# Design review: a minibinder for a DUF6017 domain-containing protein

The target is a DUF6017 domain-containing protein from Bacillota.

Target sequence: MDDPMRIIKQYENYLREKLSIDILIQSNPYEVGRINEIFDLMVDVLCSTAKTIRISGDDKPVDVVKAQFMKIDSGHMEYVLDCLKNQITDIRNVKQYLLATIYNAPLTIDHYYTAKVSYDMAHWKETV

Starting binder sequence: NLSPEEIRRKKAEMAALWLARQAVVSGVSLEKLLDRHESANGGDEEAARMIRKRARELAPELLREYKARQ

Predicted starting complex, target first:
């Protein structure tokens, strides 16, 4: 039987490389606490032995949540950080907000990319 | 400890992934997005070359993945 601490360390190593955590921190030095908070939450979910995880008031099977979390890469991390910056202020339950945001990111990021590109290209072409 | 070269490569990978996904999802040409990015972040020609090369490598697979979830 695998040592639980060894399994946790394996997930930490995998996620740190997959999400490019060291580079995200270097590129976002004022967001270190937030980046680490997201990273730690993802490790906790992927290592969870629960049967379900509550997201947005709905108890989801843990394997469904893990499957969604396994889709997250460094691009989704930057998107999640941007969501937090644009969420002005008093997030009373940061863990639940992050769970929902990460869980939905593989789908919601498409709308974010489309809107952002449309805005950026319009503003780029209007510069003298 | 990552070397300066490893840091540059990882940063280029992250930027390339971001730009290629934007192009695939939005339908805006990857070359236009690369040109805008280079214009906004000029001064590091080596980084620009790495990002352009890598984004072109990534885009076909990202396009296949995007189409699969439509």
């Amino acid at each position: 039987m695998d040592d639980p601490m060894r399994i946790i360390k394996q997930y930490e190593n995998y996620l740190r490389e997959k999400l490019s955590i060291d580079i995200l921190i270097q590129s976002n030095p004022y967001e270190v606490g937030r980046i680490n908070e997201i990273f730690d939450l993802m490790v906790d979910v992927l290592c969870s032995t629960a049967k379900t995880i509550r997201i947005s008031g709905d108890d989801k099977p843990v394997d469904v949540v893990k499957a969604q979390f396994m889709k997250i890469d460094s691009g989704h991390m930057e998107y999640v950080l941007d969501c937090l910056k644009n969420q002005i202020t008093d997030i009373r339950n940061v863990k639940q907000y992050l769970l929902a945001t990460i869980y939905n990111a593989p789908l919601t990021i498409d709308h974010y990319y489309t809107a952002k590109v449309s805005y950026d290209m319009a503003h780029w072409k209007e510069t003298v | 400890n990552l070397s300066p070269e490893e840091i540059r490569r990882k940063k280029a990978e992250m930027a390339a992934l971001w730009l290629a996904r934007q192009a695939v999802v939005s339908g805006v040409s990857l070359e236009k997005l690369l040109d805008r990015h280079e214009s906004a972040n000029g001064g590091d020609e080596e980084a620009a070359r790495m990002i352009r090369k890598r984004a072109r490598e990534l885009a076909p697979e990202l396009l296949r993945e995007y189409k699969a979830r439509q």

All structures and binding changes described here are computed predictions, not measurements.

## 1. Position 36

The variant puts tyrosine in place of the binder's Arg36, and the predicted verdict is destabilizing for binding. In the starting design, this helix 2 arginine forms a salt bridge with target Asp120 and lies against target Trp124. Tyrosine exchanges a flexible, charged side chain for a neutral ring, but the variant has no reliable pose to show which difference matters. The starting design remains the reference.

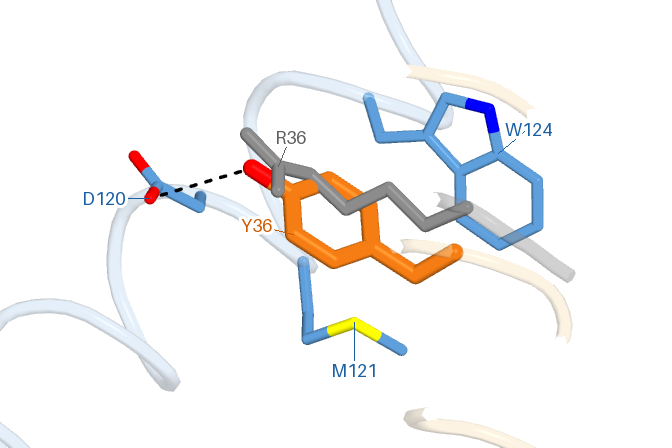
Tyrosine (orange) in place of binder Arg36 (gray), with target Asp120, Met121 and Trp124 in blue. These views use one predicted model apiece and draw its polar contacts as dashes; the text follows the consensus of the predictions, so the two can differ.

## 2. Position 14

With tyrosine in place of the binder's Met14, predicted target binding is diminished. Met14 reaches from helix 1 to sit among target Ser20, Ile23, Leu24 and Ser74. The tyrosine's contacts are uncertain, but a site shaped by these residues plausibly suits a slim, flexible chain better than a broad ring. Methionine stays.

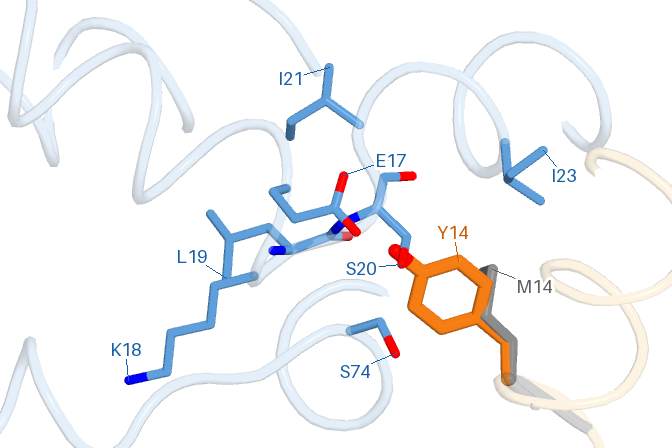
Tyrosine in place of binder Met14, overlaid on the reference pose near target Ser20, Ile23 and Ser74.

## 3. Position 26

Phenylalanine in place of the binder's Ser26 is predicted to compromise affinity for the target. The serine, on helix 1, rests against target Val117. Although a larger hydrophobic group might seem a natural partner for valine, the variant cannot be placed with confidence, and there may be too little room for a ring. The substitution is dropped.

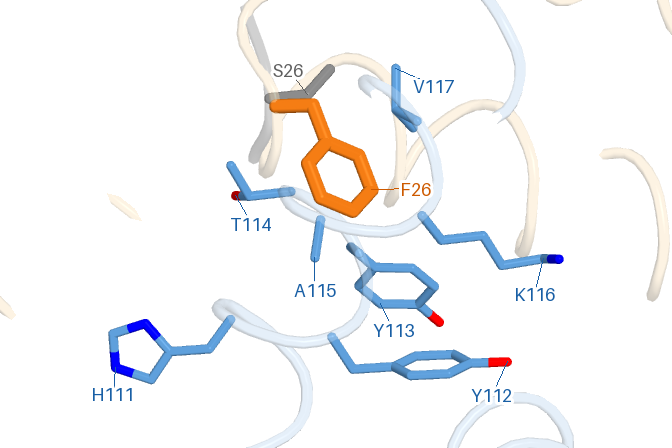
Phenylalanine in place of binder Ser26, overlaid on the reference pose near target Tyr113, Thr114 and Val117.

## 4. Position 2

Methionine in place of Leu2 renders the binder less sticky toward the target in the model. Leu2 lies in the binder's N-terminal loop and only grazes target Ile23. So marginal a contact does not explain the loss, and the variant offers no dependable structure to inspect. The reference keeps leucine.

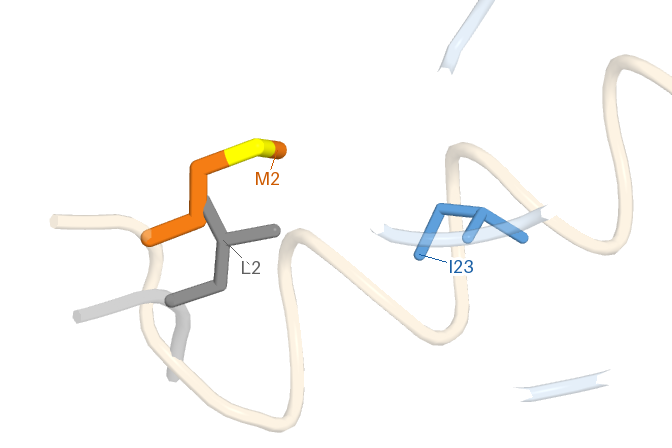
Methionine in place of binder Leu2, overlaid on the reference pose beside target Ile23.

## 5. Positions 32 and 66

This variant has histidine in place of both Lys32 and Tyr66 of the binder, a change computed to destabilize binding. Lys32, on helix 2, touches target Met121 and sits near the like charge of target Lys125, while Tyr66, on helix 3, meets target Asp110. Where the histidines settle is unclear, and the loss cannot be assigned to either alone. Neither is kept.

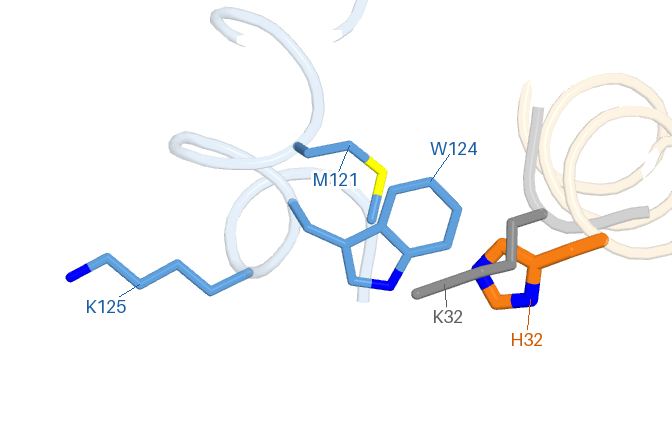
Histidine in place of binder Lys32, with target Met121, Trp124 and Lys125.

## 6. Positions 10 and 14

In the mutant with phenylalanine in place of binder Lys10 and leucine in place of binder Met14, modelled binding is diminished. Lys10 pairs with target Glu17 and lies along target Ile23, which Met14 also touches. No trustworthy pose emerges. Phenylalanine cannot form the salt bridge, and branched leucine may fit the methionine site poorly, so either could be responsible. The reference is unchanged.

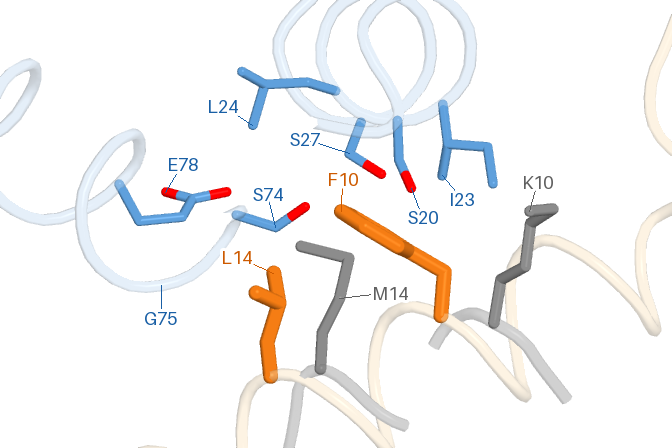
Phenylalanine and leucine in place of binder Lys10 and Met14, with target Ser20, Ile23, Leu24 and Ser74.

## 7. Position 17

Glutamine in place of the binder's Leu17 compromises predicted affinity. The leucine, on helix 1, leans against target Asp73. Glutamine could in principle donate a hydrogen bond to that acid, but the modelled complex is too uncertain to show one. Leucine's nonpolar bulk may be worth more here than a polar partner, and it is retained.

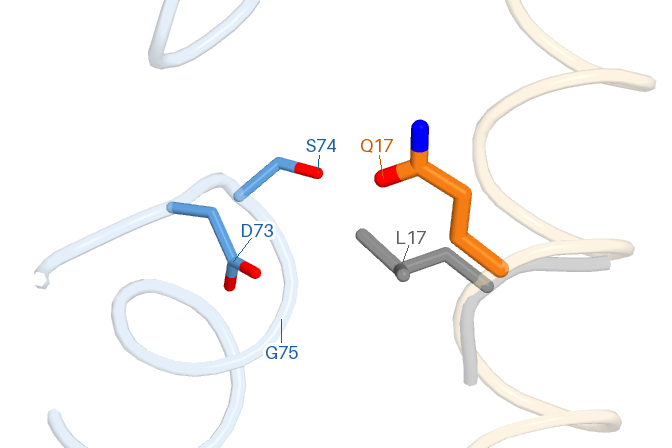
Glutamine in place of binder Leu17, with target Asp73, Ser74 and Gly75.

## 8. Position 21

Isoleucine in place of Arg21 is expected to leave the binder less sticky toward the target. From helix 1 of the binder, Arg21 forms a salt bridge with target Asp73 and lies against target Tyr113. The new contacts are unresolved, but short, uncharged isoleucine cannot keep the bridge and may not reach the ring, which likely accounts for the loss. Arginine stays.

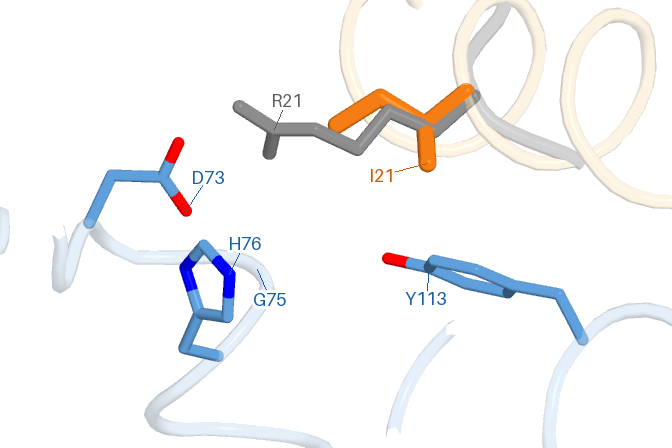
Isoleucine in place of binder Arg21, overlaid on the reference pose near target Asp73, His76 and Tyr113.

## 9. Positions 32 and 66

The binder takes glutamate in place of Lys32 and phenylalanine in place of Tyr66, and the predicted verdict is stabilizing for binding. Lys32 touches target Met121 but brings a positive charge near target Lys125. Glu32 makes no consistent target contact in this pose, so any benefit from it may be relief of that repulsion. Phe66 meets target Asp110 as tyrosine does, without the hydroxyl.

Elsewhere, binder Arg21 gains contact with target Ile109, binder Val28 leaves target Val117, and binder Arg36 loses its salt bridge to target Asp120. Neither substitution can be credited alone, and both enter the new reference.

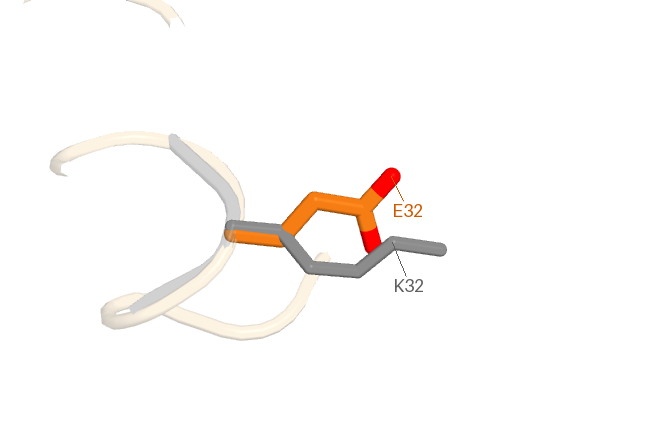
Glutamate in place of binder Lys32, with the previous binder overlaid on the new pose and no target residue near enough to draw.

## 10. Positions 4 and 7

With valine in place of binder Pro4 and leucine in place of binder Ile7, computed binding is greatly diminished. Both lie early in helix 1, where Pro4 has no persistent target contact and Ile7 touches target Ile23. The variant yields no credible pose. Altered branching at position 7 or a change at the start of the helix might contribute, but the contacts do not explain so large a loss. Both substitutions are discarded.

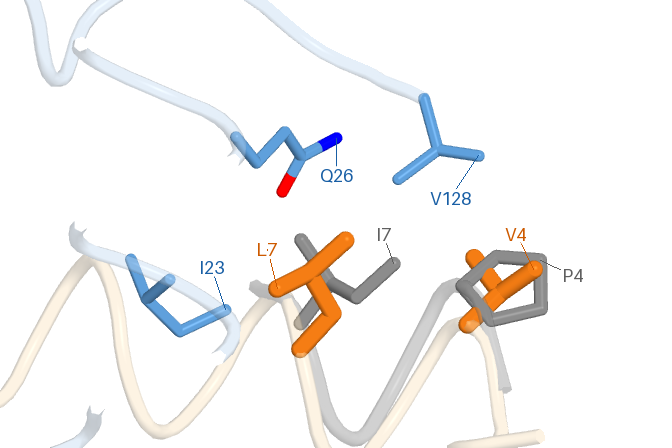
Valine and leucine in place of binder Pro4 and Ile7, overlaid on the reference pose near target Ile23, Gln26 and Val128.

## 11. Position 36

Tyrosine in place of binder Arg36, now alongside Glu32 and Phe66, is predicted to compromise affinity severely. In this reference Arg36 has no stable contact with the target, and the tyrosine variant again cannot be positioned reliably. The substitution thus fares worse whether or not there is a salt bridge to target Asp120 to lose, and the contacts leave the cause open. Arginine is kept.

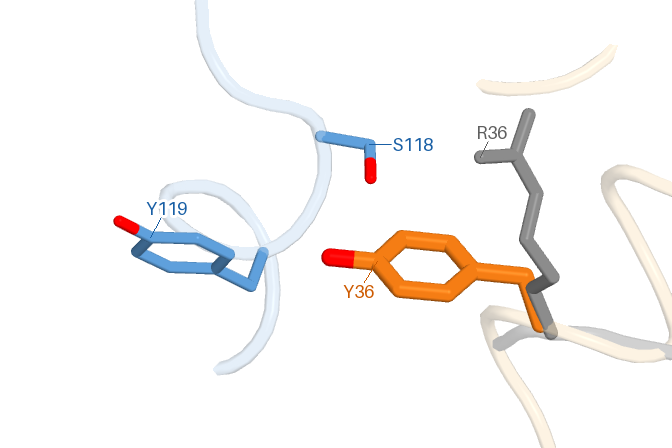
Tyrosine in place of binder Arg36, overlaid on the reference pose near target Ser118 and Tyr119.

## 12. Position 59

Leucine in place of Ala59 makes the binder less sticky toward the target, as modelled. Ala59 sits in the binder's helix 3 with no regular target contact, and the variant's placement is uncertain. The interface offers no explanation, though a bulkier side chain could disturb how the binder's own helices fit together. Alanine remains.

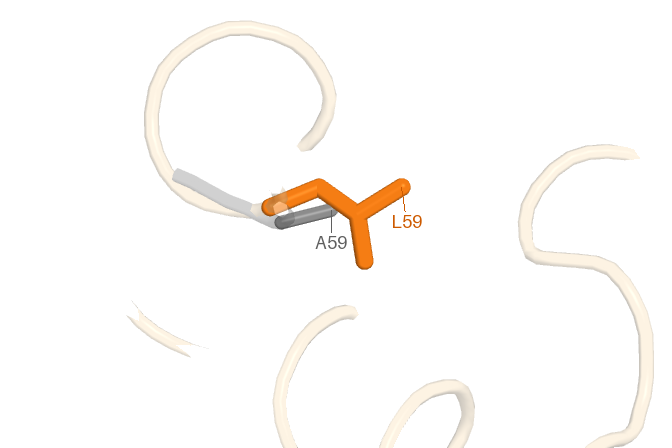
Leucine in place of binder Ala59, with no target residue near enough to draw.

## 13. Position 22

The change is lysine in place of the binder's Gln22, and it is computed to stabilize binding. In the reference, this helix 1 glutamine rests on target Tyr113. Lysine keeps that contact and adds hydrogen bonds to the backbone of target Tyr113 and Lys116, while binder Lys11 picks up target Trp124. The longer side chain probably helps by bringing its amino group within reach of backbone carbonyls. This variant becomes the reference.

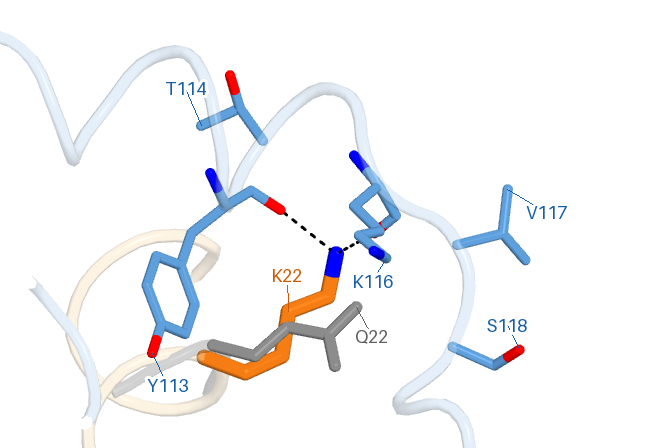
Lysine in place of binder Gln22, with target Tyr113, Thr114, Lys116 and Val117.

## 14. Position 18

In the mutant with arginine in place of binder Trp18, predicted target binding is greatly enhanced. The tryptophan, on helix 1, lies against target Tyr113, Ser118 and Tyr119. Arginine instead forms a salt bridge with target Glu78, and the binder shifts on the target.

Binder Lys22 and Ser26 now touch target Val117, and the backbone of binder Val25 hydrogen-bonds to target Thr114. Lys22 gives up its hydrogen bonds to the target backbone, and binder Lys11 leaves target Trp124. The gain plausibly reflects both the new charge pair and a better seating of the helix once the bulky indole is gone. Arg18 joins the reference.

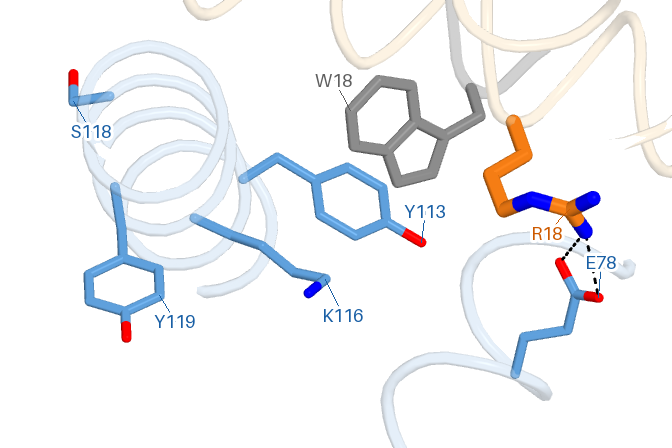
Arginine in place of binder Trp18, with target Glu78, Tyr113, Ser118 and Tyr119.

## 15. Position 10

Tyrosine in place of the binder's Lys10 sharply compromises expected affinity. Lysine offers a charged tip to target Glu17 and an aliphatic stem to target Ile23, whereas the variant has no well-defined pose. Together with the earlier double substitution that placed phenylalanine here, this suggests that a ring cannot make up for the salt bridge. Lysine stays.

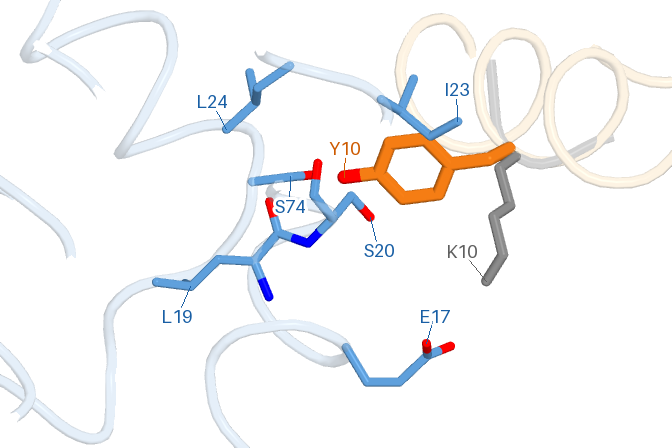
Tyrosine in place of binder Lys10, overlaid on the reference pose near target Glu17, Ser20 and Ile23.

## 16. Positions 17 and 39

Lysine in place of Leu17 and alanine in place of Ser39 render the binder less sticky toward the target in the prediction. Binder Lys17 forms a salt bridge with target Asp73, where leucine simply makes contact. On helix 2, binder Ala39 brushes target Trp124, whereas serine has no lasting target contact.

The new bridge may add little because binder Arg21 already pairs with that acid in the reference, and it costs leucine's nonpolar bulk. The effects of the two substitutions cannot be separated, however, and neither is carried forward.

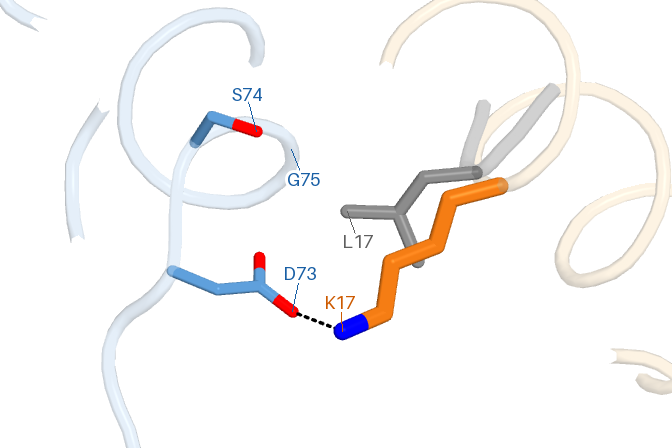
Lysine in place of binder Leu17, with target Asp73, Ser74 and Gly75.

## The resulting design

The best design is variant 14, which carries Arg18, Lys22, Glu32 and Phe66. It is predicted to bind far better than the starting design, and its interface is modelled with confidence.

Final binder sequence: NLSPEEIRRKKAEMAALRLARKAVVSGVSLEELLDRHESANGGDEEAARMIRKRARELAPELLREFKARQ

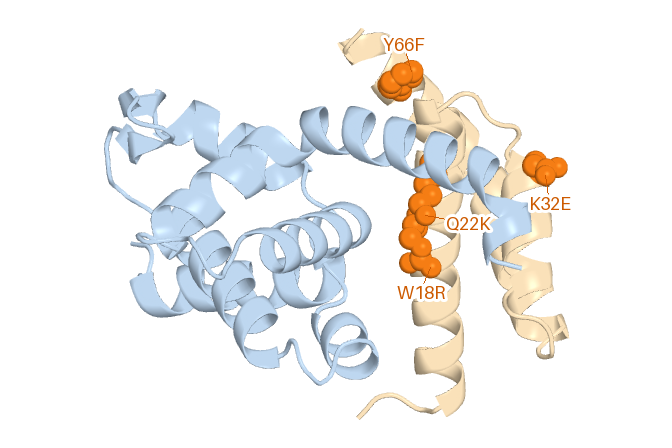
The whole final complex, with the target pale blue, the binder pale orange and the side chains that differ from the start as orange spheres.

## What the predictions favor

Binder helix 1 carries most of the interface. The predictions favor long, positive side chains facing the target's acids: Lys10 at Glu17, Arg18 at Glu78 and Arg21 at Asp73. They also favor lysine at position 22, against target Tyr113 and Val117. Around target Ile23, they support keeping binder Ile7 and the flexible Met14, with nonpolar Leu17 and small Ser26 farther along the helix. Binder Val25 and Arg69 both meet target Asp110, the latter through a salt bridge, but no alternatives to them are tested.

On the binder's other helices, Glu32 and Phe66 are favored as a pair, touching target Met121 and Asp110 respectively in the final model. Binder Arg36, which ends up against target Met121 and Trp124, is preferred to tyrosine.

The predictions argue against aromatic rings at binder positions 10, 14, 18, 26 and 36, and against trading Arg21 for a short hydrophobic residue. They also counsel caution near the binder's N-terminus and at Ala59, where positions with little target contact can still matter. An added salt bridge does not guarantee a gain: the favored one reaches a target acid that has no binder partner yet.